# Designing a nanobody against a DUF3024 domain-containing protein

The target is a DUF3024 domain-containing protein from Nocardiaceae.

Target sequence: MSTALLPDSARVPAPESIRAALQRLDAEQARAEGVDAETPMRIVDDELEVALEYSPRSRFRFVVDEDGLTHAQYWTWCHAQQRHELEADWPVNLDDSETTARTLWQLIAQVHIAIH

Starting nanobody, numbered sequentially along the chain: DVQLVESGGGLVQPGGSLRLSCAASGRTSSIKVMGWFRQAPGKAREFVVAILRNGTTHDAVSLEGRFTISRDNAKNTVYLQINSLRPEDTAVYYCASSGAYLRALIKQPSLYDYWGQGTLVTVSS

Structure prediction before any mutation:
């Protein structure tokens, strides 16, 4: 079976350990910046939803390619196009949740810094 | 390991068109983005255009849409179509690829893991 959405990759469930590590990093950054609220993060339909105030429908999808390499795909909702758009596709190691969470945090920062 | 080989450079008249090719070999299944950069003498490498595995393209706004990237998946080859050539387009054109994609970095040479040796395009009257 082939799919146009993920022609050479298979989805894997977002690990709770990565959600938890990313939530901790967000909380650390919020304290450093003096803001009150943490970003809600939850696993929805096997994707890691990151409900940023400026991008509330952002999600990480995890996929394994034909070479067995795991990638995190970062998707944001484009209101103008009324669709999710792929912002990043980056190699990760799901067995190293701390390094992976820091990578995801950096991807979020890089994607949204370009807005400013 | 990915190897990239550019071809198609040459001497062209202003207002003309040129099509460059970049053939990829090696671990091509790992490629997430392929792109073109150019470098005029004494200047930094400049982003031209890139194409993602899913077919989405990104181009430099300053080039006014004169540069179009396309891909032949069966041959692991990308093409750069250059239209309405100007003398300032004279440069060595480099093909590059990356095993990762990040929209904010797609125009940055540091995103790209592998580079071809370049092909010279000269635009003169």
């Amino acid at each position: 079976m082939s799919t146009a959405l993920l022609p050479d990759s298979a989805r894997v469930p977002a690990p709770e350990s990565i959600r938890a590590a990313l939530q901790r990093l967000d909380a650390e950054q919020a304290r450093a910046e003096g803001v009150d609220a943490e970003t809600p993060m939850r696993i929805v339909d096997d994707e890691l939803e990151v409900a940023l105030e400026y991008s509330p429908r952002s999600r990480f999808r995890f996929v394994v390619d034909e070479d067995g390499l795991t990638h995190a795909q970062y998707w944001t909702w484009c209101h103008a196009q009324q669709r999710h758009e792929l912002e990043a596709d980056w190699p990760v190691n799901l067995d190293d949740s701390e390094t992976t969470a820091r990578t995801l945090w950096q991807l979020i920062a890089q994607v949204h810094i370009a807005i400013h | 390991d990915v190897q990239l080989v550019e071809s198609g450079g040459g001497l062209v008249q202003p207002g003309g068109s040129l099509r460059l090719s970049c053939a990829a070999s090696g671990r091509t299944s790992s490629i997430k983005v392929m792109g073109w950069f150019r470098q005029a003498p004494g200047k930094a490498r400049e982003f031209v255009v890139a194409i993602l595995r899913n077919g989405t393209t990104h181009d430099a706004v300053s080039l006014e849409g004169r540069f179009t990237i396309s891909r032949d998946n069966a041959k692991n080859t990308v093409y750069l179509q250059i239209n309405s050539l100007r003398p300032e387009d004279t440069a060595v054109y480099y093909c590059a690829s990356s095993g990762a994609y990040l929209r904010a970095l797609i125009k940055q040479p540091s995103l790209y893991d592998y580079w071809g040796q370049g092909t010279l395009v000269t635009v003169s009257s």

Every structure and outcome here is a computed prediction, with no affinity measurement behind it.

## Y101T

Y101, in the binder's CDR3, lies along the target strand from L86 to D89. It hydrogen-bonds to the L86 backbone and pairs backbone to backbone with D89. Can a small, polar threonine do this job?

Result: The mutant ranks worse, and the parent sequence stays. No reliable binding arrangement emerges, so there are no new contacts to read. Threonine is probably too short to cover the strand.

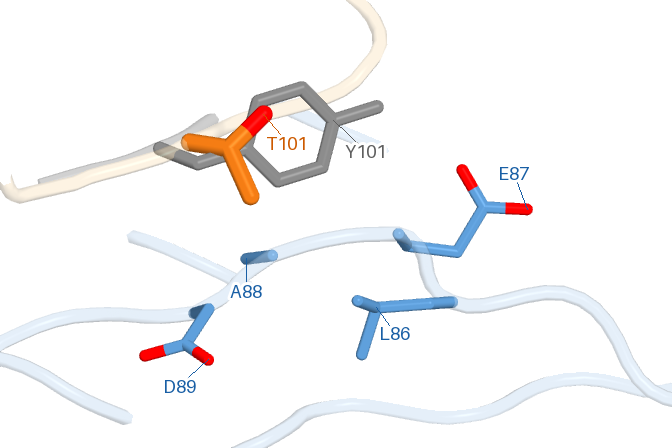
Y101T beside target L86, E87, A88 and D89, with the old side chain gray, the new one orange and target residues blue. The close-ups each come from a single predicted structure, whose polar contacts are dashed; a bond that most other predictions lack is treated as absent in the text.

## G99Y

The binder's G99, also in CDR3, only grazes target H71 and P91. What happens when it gains a tyrosine ring?

Result: The ranking hardly moves, and glycine stays. Y99 merely brushes H71, D89 and P91. Binder S29 and S30 gain hydrogen bonds to target D65, E66 and D67, while binder K32 loses its salt bridge to D89. These changes may cancel.

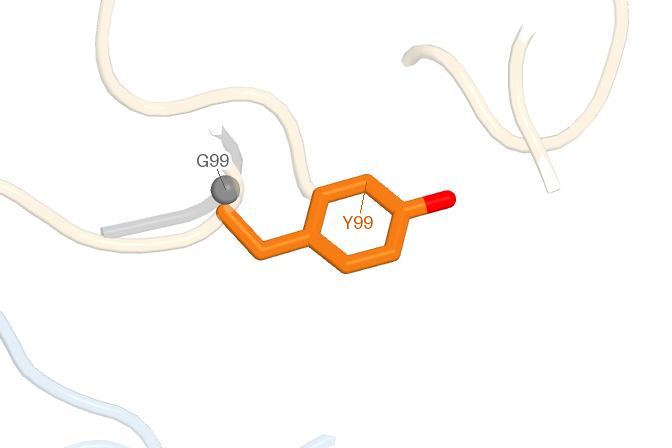
G99Y, with no target residue close enough to be drawn.

## A100V

In CDR3, A100 rests against the target's W90. Is a larger hydrophobic side chain worth having here?

Result: The calculation shows no real preference, so alanine remains. Valine reaches both W90 and P91, but binder L102 loses touch with target L107, and binder L111 with W90. Contact seems to be redistributed without a net gain.

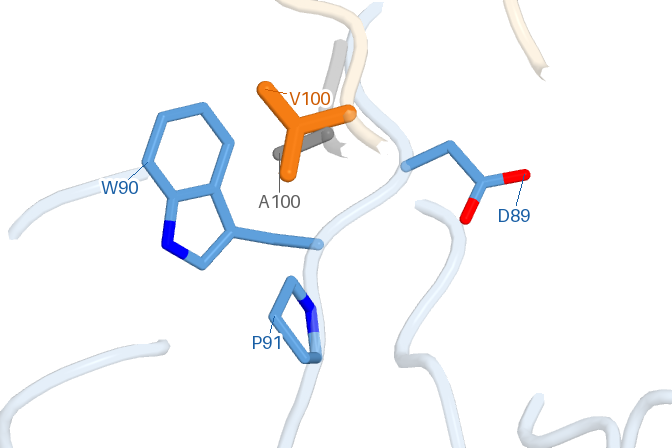
A100V near target D89, W90 and P91.

## R27F, S29T, R53H and G99R

In CDR1, R27 forms a salt bridge and S29 a hydrogen bond with the target's loop residue D67. R53 in CDR2 pairs with target D8, and G99 skims H71 and P91. How does the binder fare with all four replaced?

Result: The calculation disfavors the combination, which is dropped. The model cannot place this mutant with confidence. Removing the arginines that pair with aspartates could contribute, but no single mutation can be blamed.

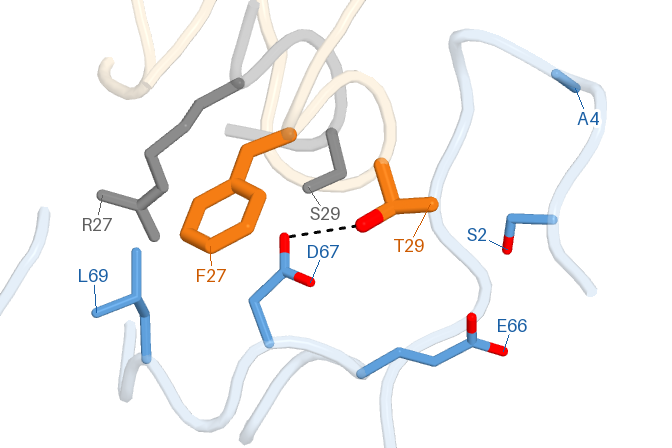
S29T and R27F near target S2, A4, E66, D67 and L69.

## Y101E

The binder's Y101 covers target L86, E87, A88 and D89. Will glutamate, longer than threonine and negatively charged, serve in its place?

Result: This mutant ranks far worse, and tyrosine stays. No dependable complex is predicted. A likely explanation is that glutamate gives up the ring's broad surface while bringing negative charge close to E87 and D89.

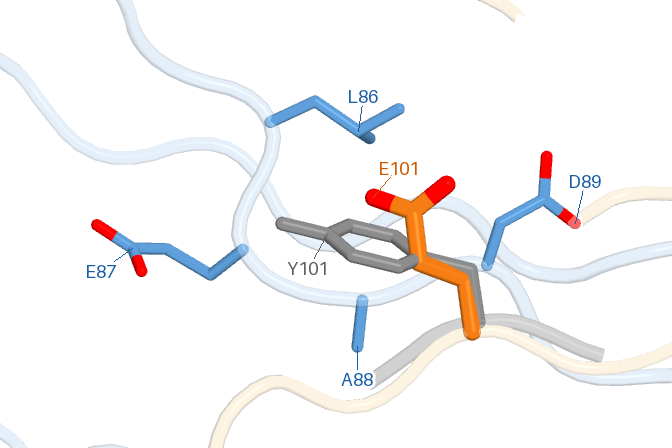
Y101E beside target L86, E87, A88 and D89.

## K32R

K32 in CDR1 leans against target H71 and forms a salt bridge with D89. Does it matter which residue supplies the positive charge?

Result: The modelled interaction gets stronger, and K32R enters the parent sequence. Arginine keeps the lysine's contacts and adds a hydrogen bond to H71, although binder L102 slips away from target L107. The flat guanidinium group, rich in hydrogen-bond donors, probably serves histidine and aspartate together better than lysine can.

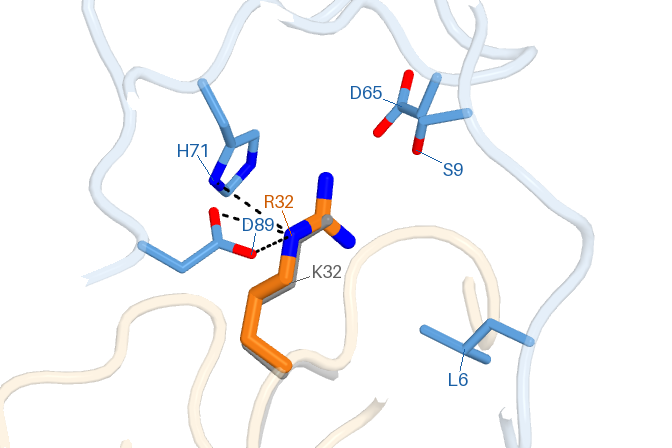
K32R among target L6, S9, D65, H71 and D89.

## G99F

With R32 in place, the binder's G99 lies in faint contact with target H71, D89 and P91. What does phenylalanine do here?

Result: The calculation strongly favors it, and G99F is carried forward. The ring settles against target L69, and the backbone of F99 hydrogen-bonds to H71. Binder S30 gains a hydrogen bond to D65 and binder L105 meets W90, while the salt bridge from R27 to D67 disappears.

A better seating of the binder's loops may explain the gain. A ring alone is evidently insufficient, since tyrosine makes no difference. That mutant has both a hydroxyl and K32, however, so the contrast has no single established cause.

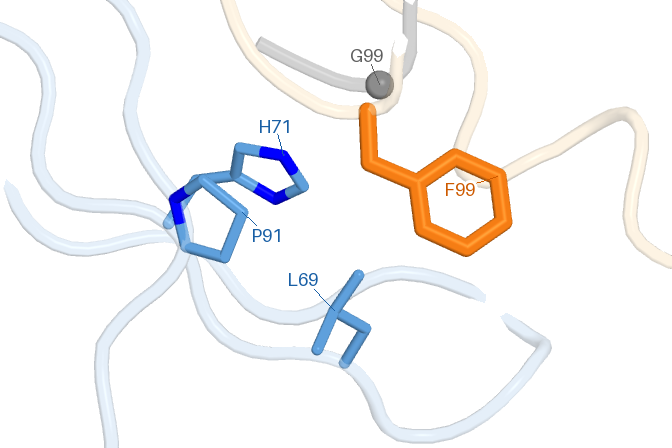
G99F near target L69, H71 and P91.

## A100S

The binder's A100 still sits against target W90. Does adding a hydroxyl change anything?

Result: The mutant ranks level with the parent sequence and is not kept. Serine maintains the contact, while binder L105 loses its own with W90. Together with the valine outcome, this suggests tolerance for several small side chains.

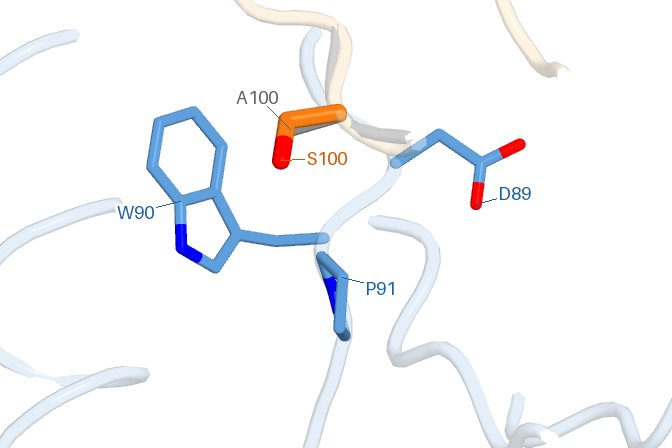
A100S near target D89, W90 and P91.

## R53S

R53 in CDR2 makes a salt bridge with target D8. How much does it matter if serine takes over?

Result: The predicted interaction is essentially unchanged, and R53 stays for now. Serine only brushes target L6 and D89, and binder L105 leaves W90. The salt bridge appears to be worth little, perhaps because water competes well for both charges.

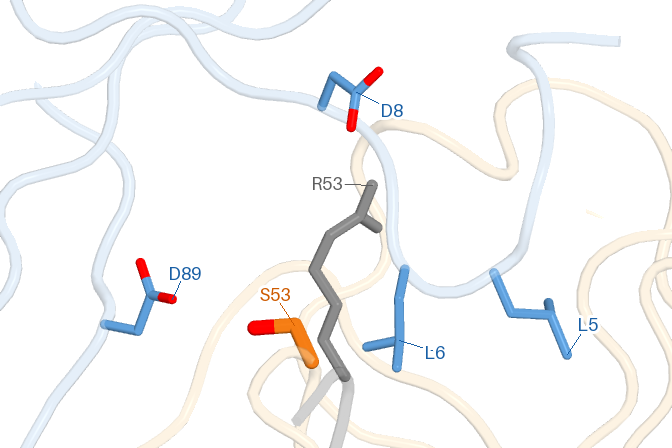
R53S near target L5, L6, D8 and D89.

## S29A, F99L, Y101F and L102Y

Binder S29 hydrogen-bonds to target D67, and F99 engages L69 and H71. Y101 follows the L86 to D89 strand, while L102 touches W90, L107 and Q110. What is the net effect of changing them together?

Result: The set is computed to be about neutral and is left behind. A29 holds D67 through its backbone, L99 keeps the H71 bond but loses L69, and F101 preserves the strand contacts. Y102 gives up Q110 and reaches A88.

Elsewhere, binder R32 gains a salt bridge to target D65 and binder R53 meets L6 and S9, while binder L105 and L111 leave W90. Gains may be masking losses, so none of these mutations can be judged alone.

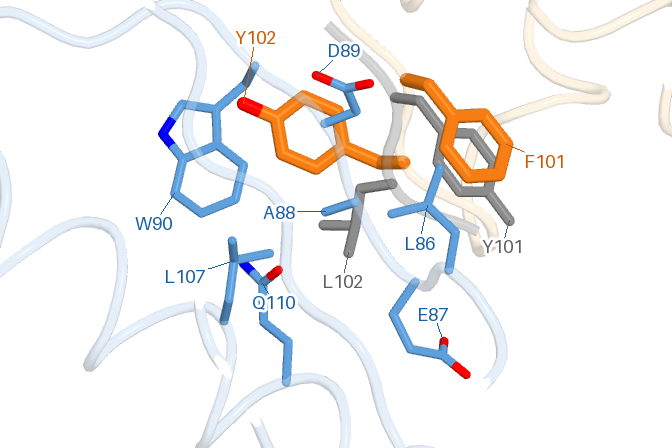
Y101F and L102Y near target L86 through W90, L107 and Q110.

## H58Y

H58 in the binder's CDR2 has no lasting contact with the target. Can tyrosine establish one?

Result: The ranking stays about the same, and histidine is retained. Tyrosine finds no steady partner either, so this position probably lies outside the interface.

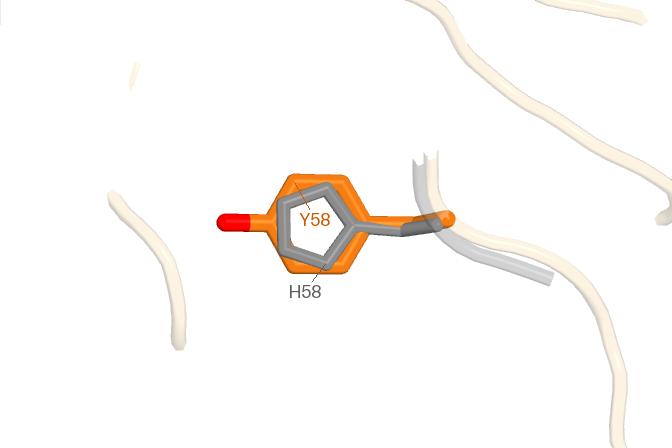
H58Y, with no target residue near enough to be drawn.

## Y101F

Binder Y101 lies over target L86 through D89 and pairs with the D89 backbone. What happens if only its hydroxyl is removed?

Result: The calculation neither favors nor disfavors the mutation, and Y101 remains. Phenylalanine reproduces these contacts. Binder R103 gains a hydrogen bond to the L86 backbone, and binder L105 loses W90. The hydroxyl therefore seems dispensable.

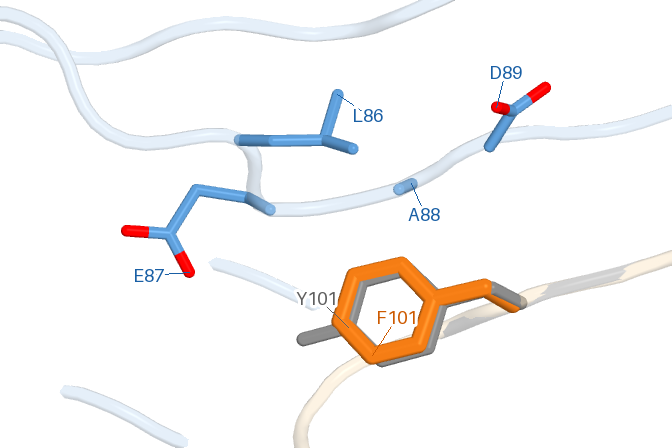
Y101F beside target L86, E87, A88 and D89.

## Y101L

Now leucine takes the place of binder Y101 along the same strand, L86 to D89. Is a hydrophobic side chain enough?

Result: The mutation is computed to be unfavorable and is discarded. The backbone pairing with D89 survives, but leucine nestles against L86 alone, and binder L105 again leaves W90. A broad aromatic face best explains the series, since phenylalanine can replace tyrosine while leucine, threonine and glutamate all fall short.

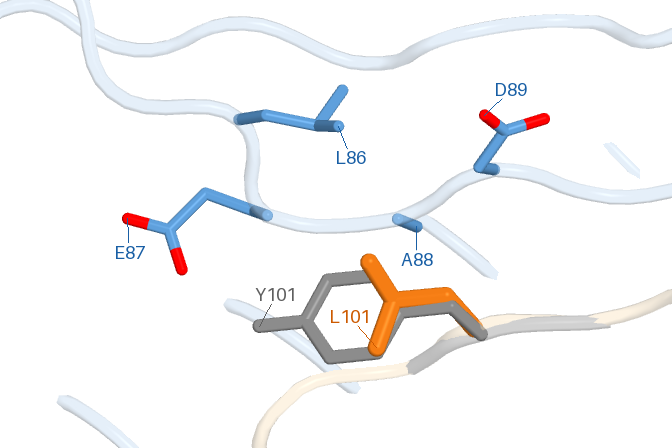
Y101L beside target L86, E87, A88 and D89.

## S30Q

S30 in CDR1 hydrogen-bonds to D65 on a target strand. Can glutamine, also polar but longer, fill that role?

Result: The modelled interaction gets much weaker, so serine stays. Q30 makes no bond to D65 and lies against L69. Binder F99 loses L69, and binder L105 loses W90. Glutamine may overshoot the aspartate and crowd the phenylalanine.

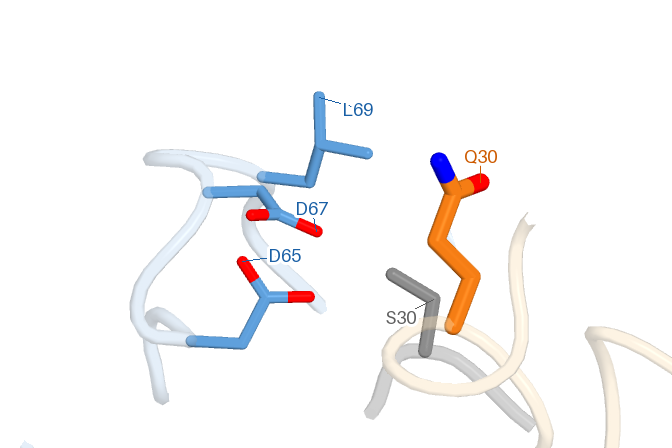
S30Q near target D65, D67 and L69.

## R53S, N54I, A100S and I106V

Binder R53 pairs with target D8, and A100 touches W90. Neither N54 in CDR2 nor I106 in CDR3 has a steady target contact. How do these four mutations behave together?

Result: The mutant ranks higher and becomes the parent sequence. S53 rests against target L6, I54 meets W75 and L86, S100 keeps W90, and V106 remains without a partner. Binder R32 loses its hydrogen bond to H71, and binder L102 and L105 leave W90.

R53S and A100S are each neutral alone, which makes the new hydrophobic contact of I54 a plausible source of the gain. N54I is never tested by itself, though, so the credit belongs to the set.

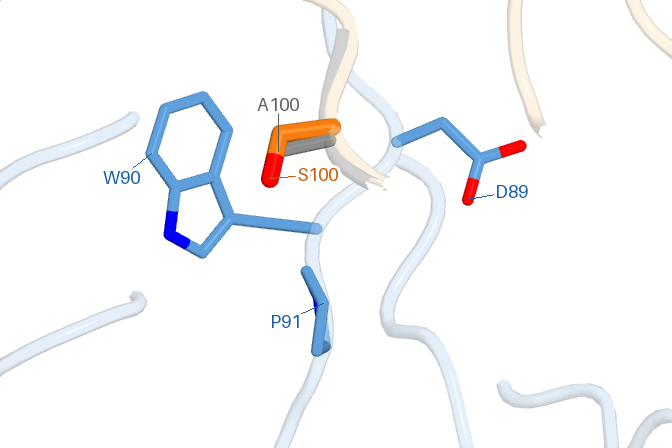
A100S near target D89, W90 and P91.

## S29P

The binder's S29 hydrogen-bonds to target D67. What does proline, rigid and unable to donate a hydrogen bond, do to this part of CDR1?

Result: The calculation finds little difference, and S29 is retained. Proline fits against E66 and D67, while binder L102 exchanges Q110 for W90. Surface contact may compensate for the lost bond.

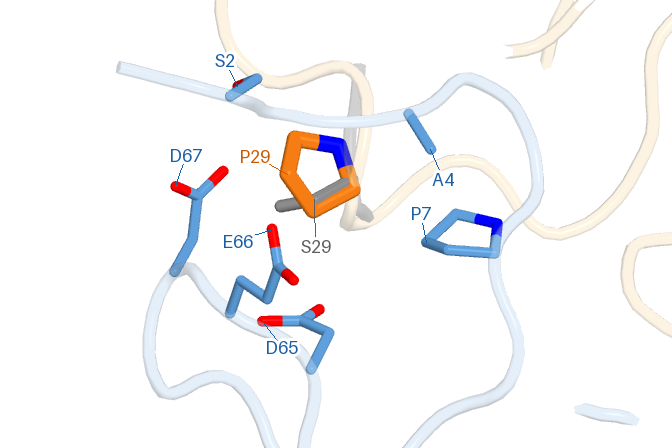
S29P near target S2, A4, P7, D65, E66 and D67.

## V33I

V33 in CDR1 makes only glancing contact with target L6. Does an extra carbon alter the fit?

Result: The mutant ranks about the same, so valine stays. Isoleucine has no persistent target contact. Binder S29 meets target P7 and the binder's framework R71 meets L5, apparently without net benefit.

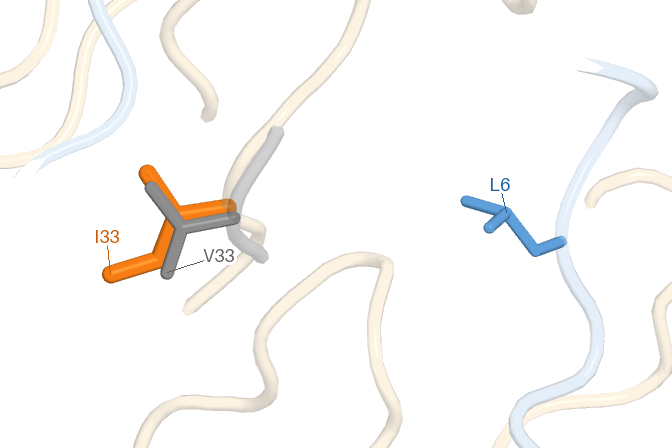
V33I near target L6.

## S30I

Binder S30 still hydrogen-bonds to target D65. How does a branched, hydrophobic isoleucine compare?

Result: The calculation disfavors it, and serine is kept. I30 only skims D65, D67, L69 and H71. Binder R27 regains its salt bridge to D67 and binder L102 trades Q110 for W90, but these shifts do not make up the loss. As with glutamine, the likely problem is a larger side chain that fails to bond with D65.

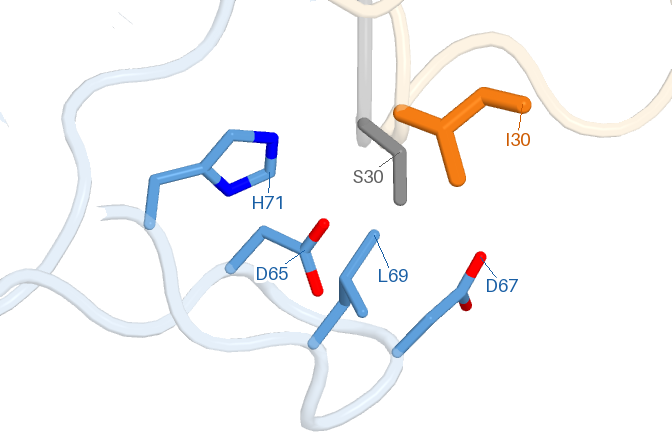
S30I near target D65, D67, L69 and H71.

## The resulting nanobody

The best design carries K32R, G99F, R53S, N54I, A100S and I106V. It ranks far better than the starting nanobody, and its interface is predicted with confidence.

Final sequence: DVQLVESGGGLVQPGGSLRLSCAASGRTSSIRVMGWFRQAPGKAREFVVAILSIGTTHDAVSLEGRFTISRDNAKNTVYLQINSLRPEDTAVYYCASSFSYLRALVKQPSLYDYWGQGTLVTVSS

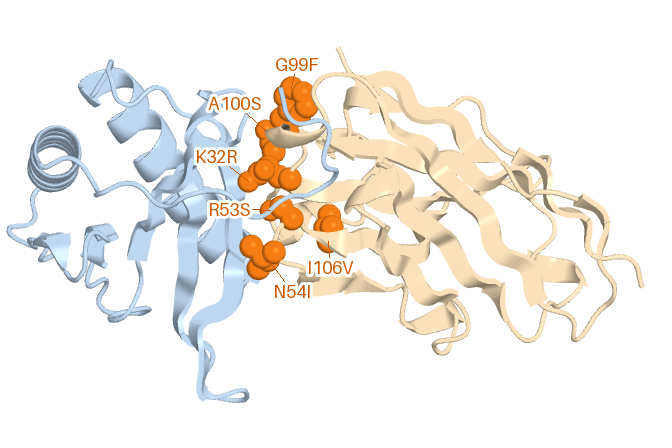
The whole final complex, with the target pale blue, the binder pale orange and side chains that differ from the start as orange spheres.

## What this target wants from a binder

The predictions favor a CDR3 that runs along the target strand from E85 to D89. Binder position 101 needs an aromatic ring, either tyrosine or phenylalanine, and pairs with the D89 backbone. Beside it, R103 forms salt bridges with target E85 and E87, S100 touches W90, and L102 meets the helix at Q110.

In CDR1, the calculation prefers serine at 30, bonded to target D65, and arginine at 32, against H71 and D89. Phenylalanine at CDR3 position 99 gives the largest predicted gain, although its contacts with L69 and H71 are not evident in the final model.

Hydrophobic contacts complete the predicted interface. Binder I54, favored as part of a set, covers target W75 and L86. The target's N-terminal L5 and L6 lie against binder T28, I31, M34, I51, S53 and framework R71 and V78, most of which are untested by mutation.

Binder positions 29, 33, 53, 58 and 100 appear tolerant of the substitutions tested there singly, and the salt bridge to target D8 seems expendable. The predictions argue against bulkier residues at 30 and against losing the ring at 101, above all to a negative charge beside the target's acidic strand.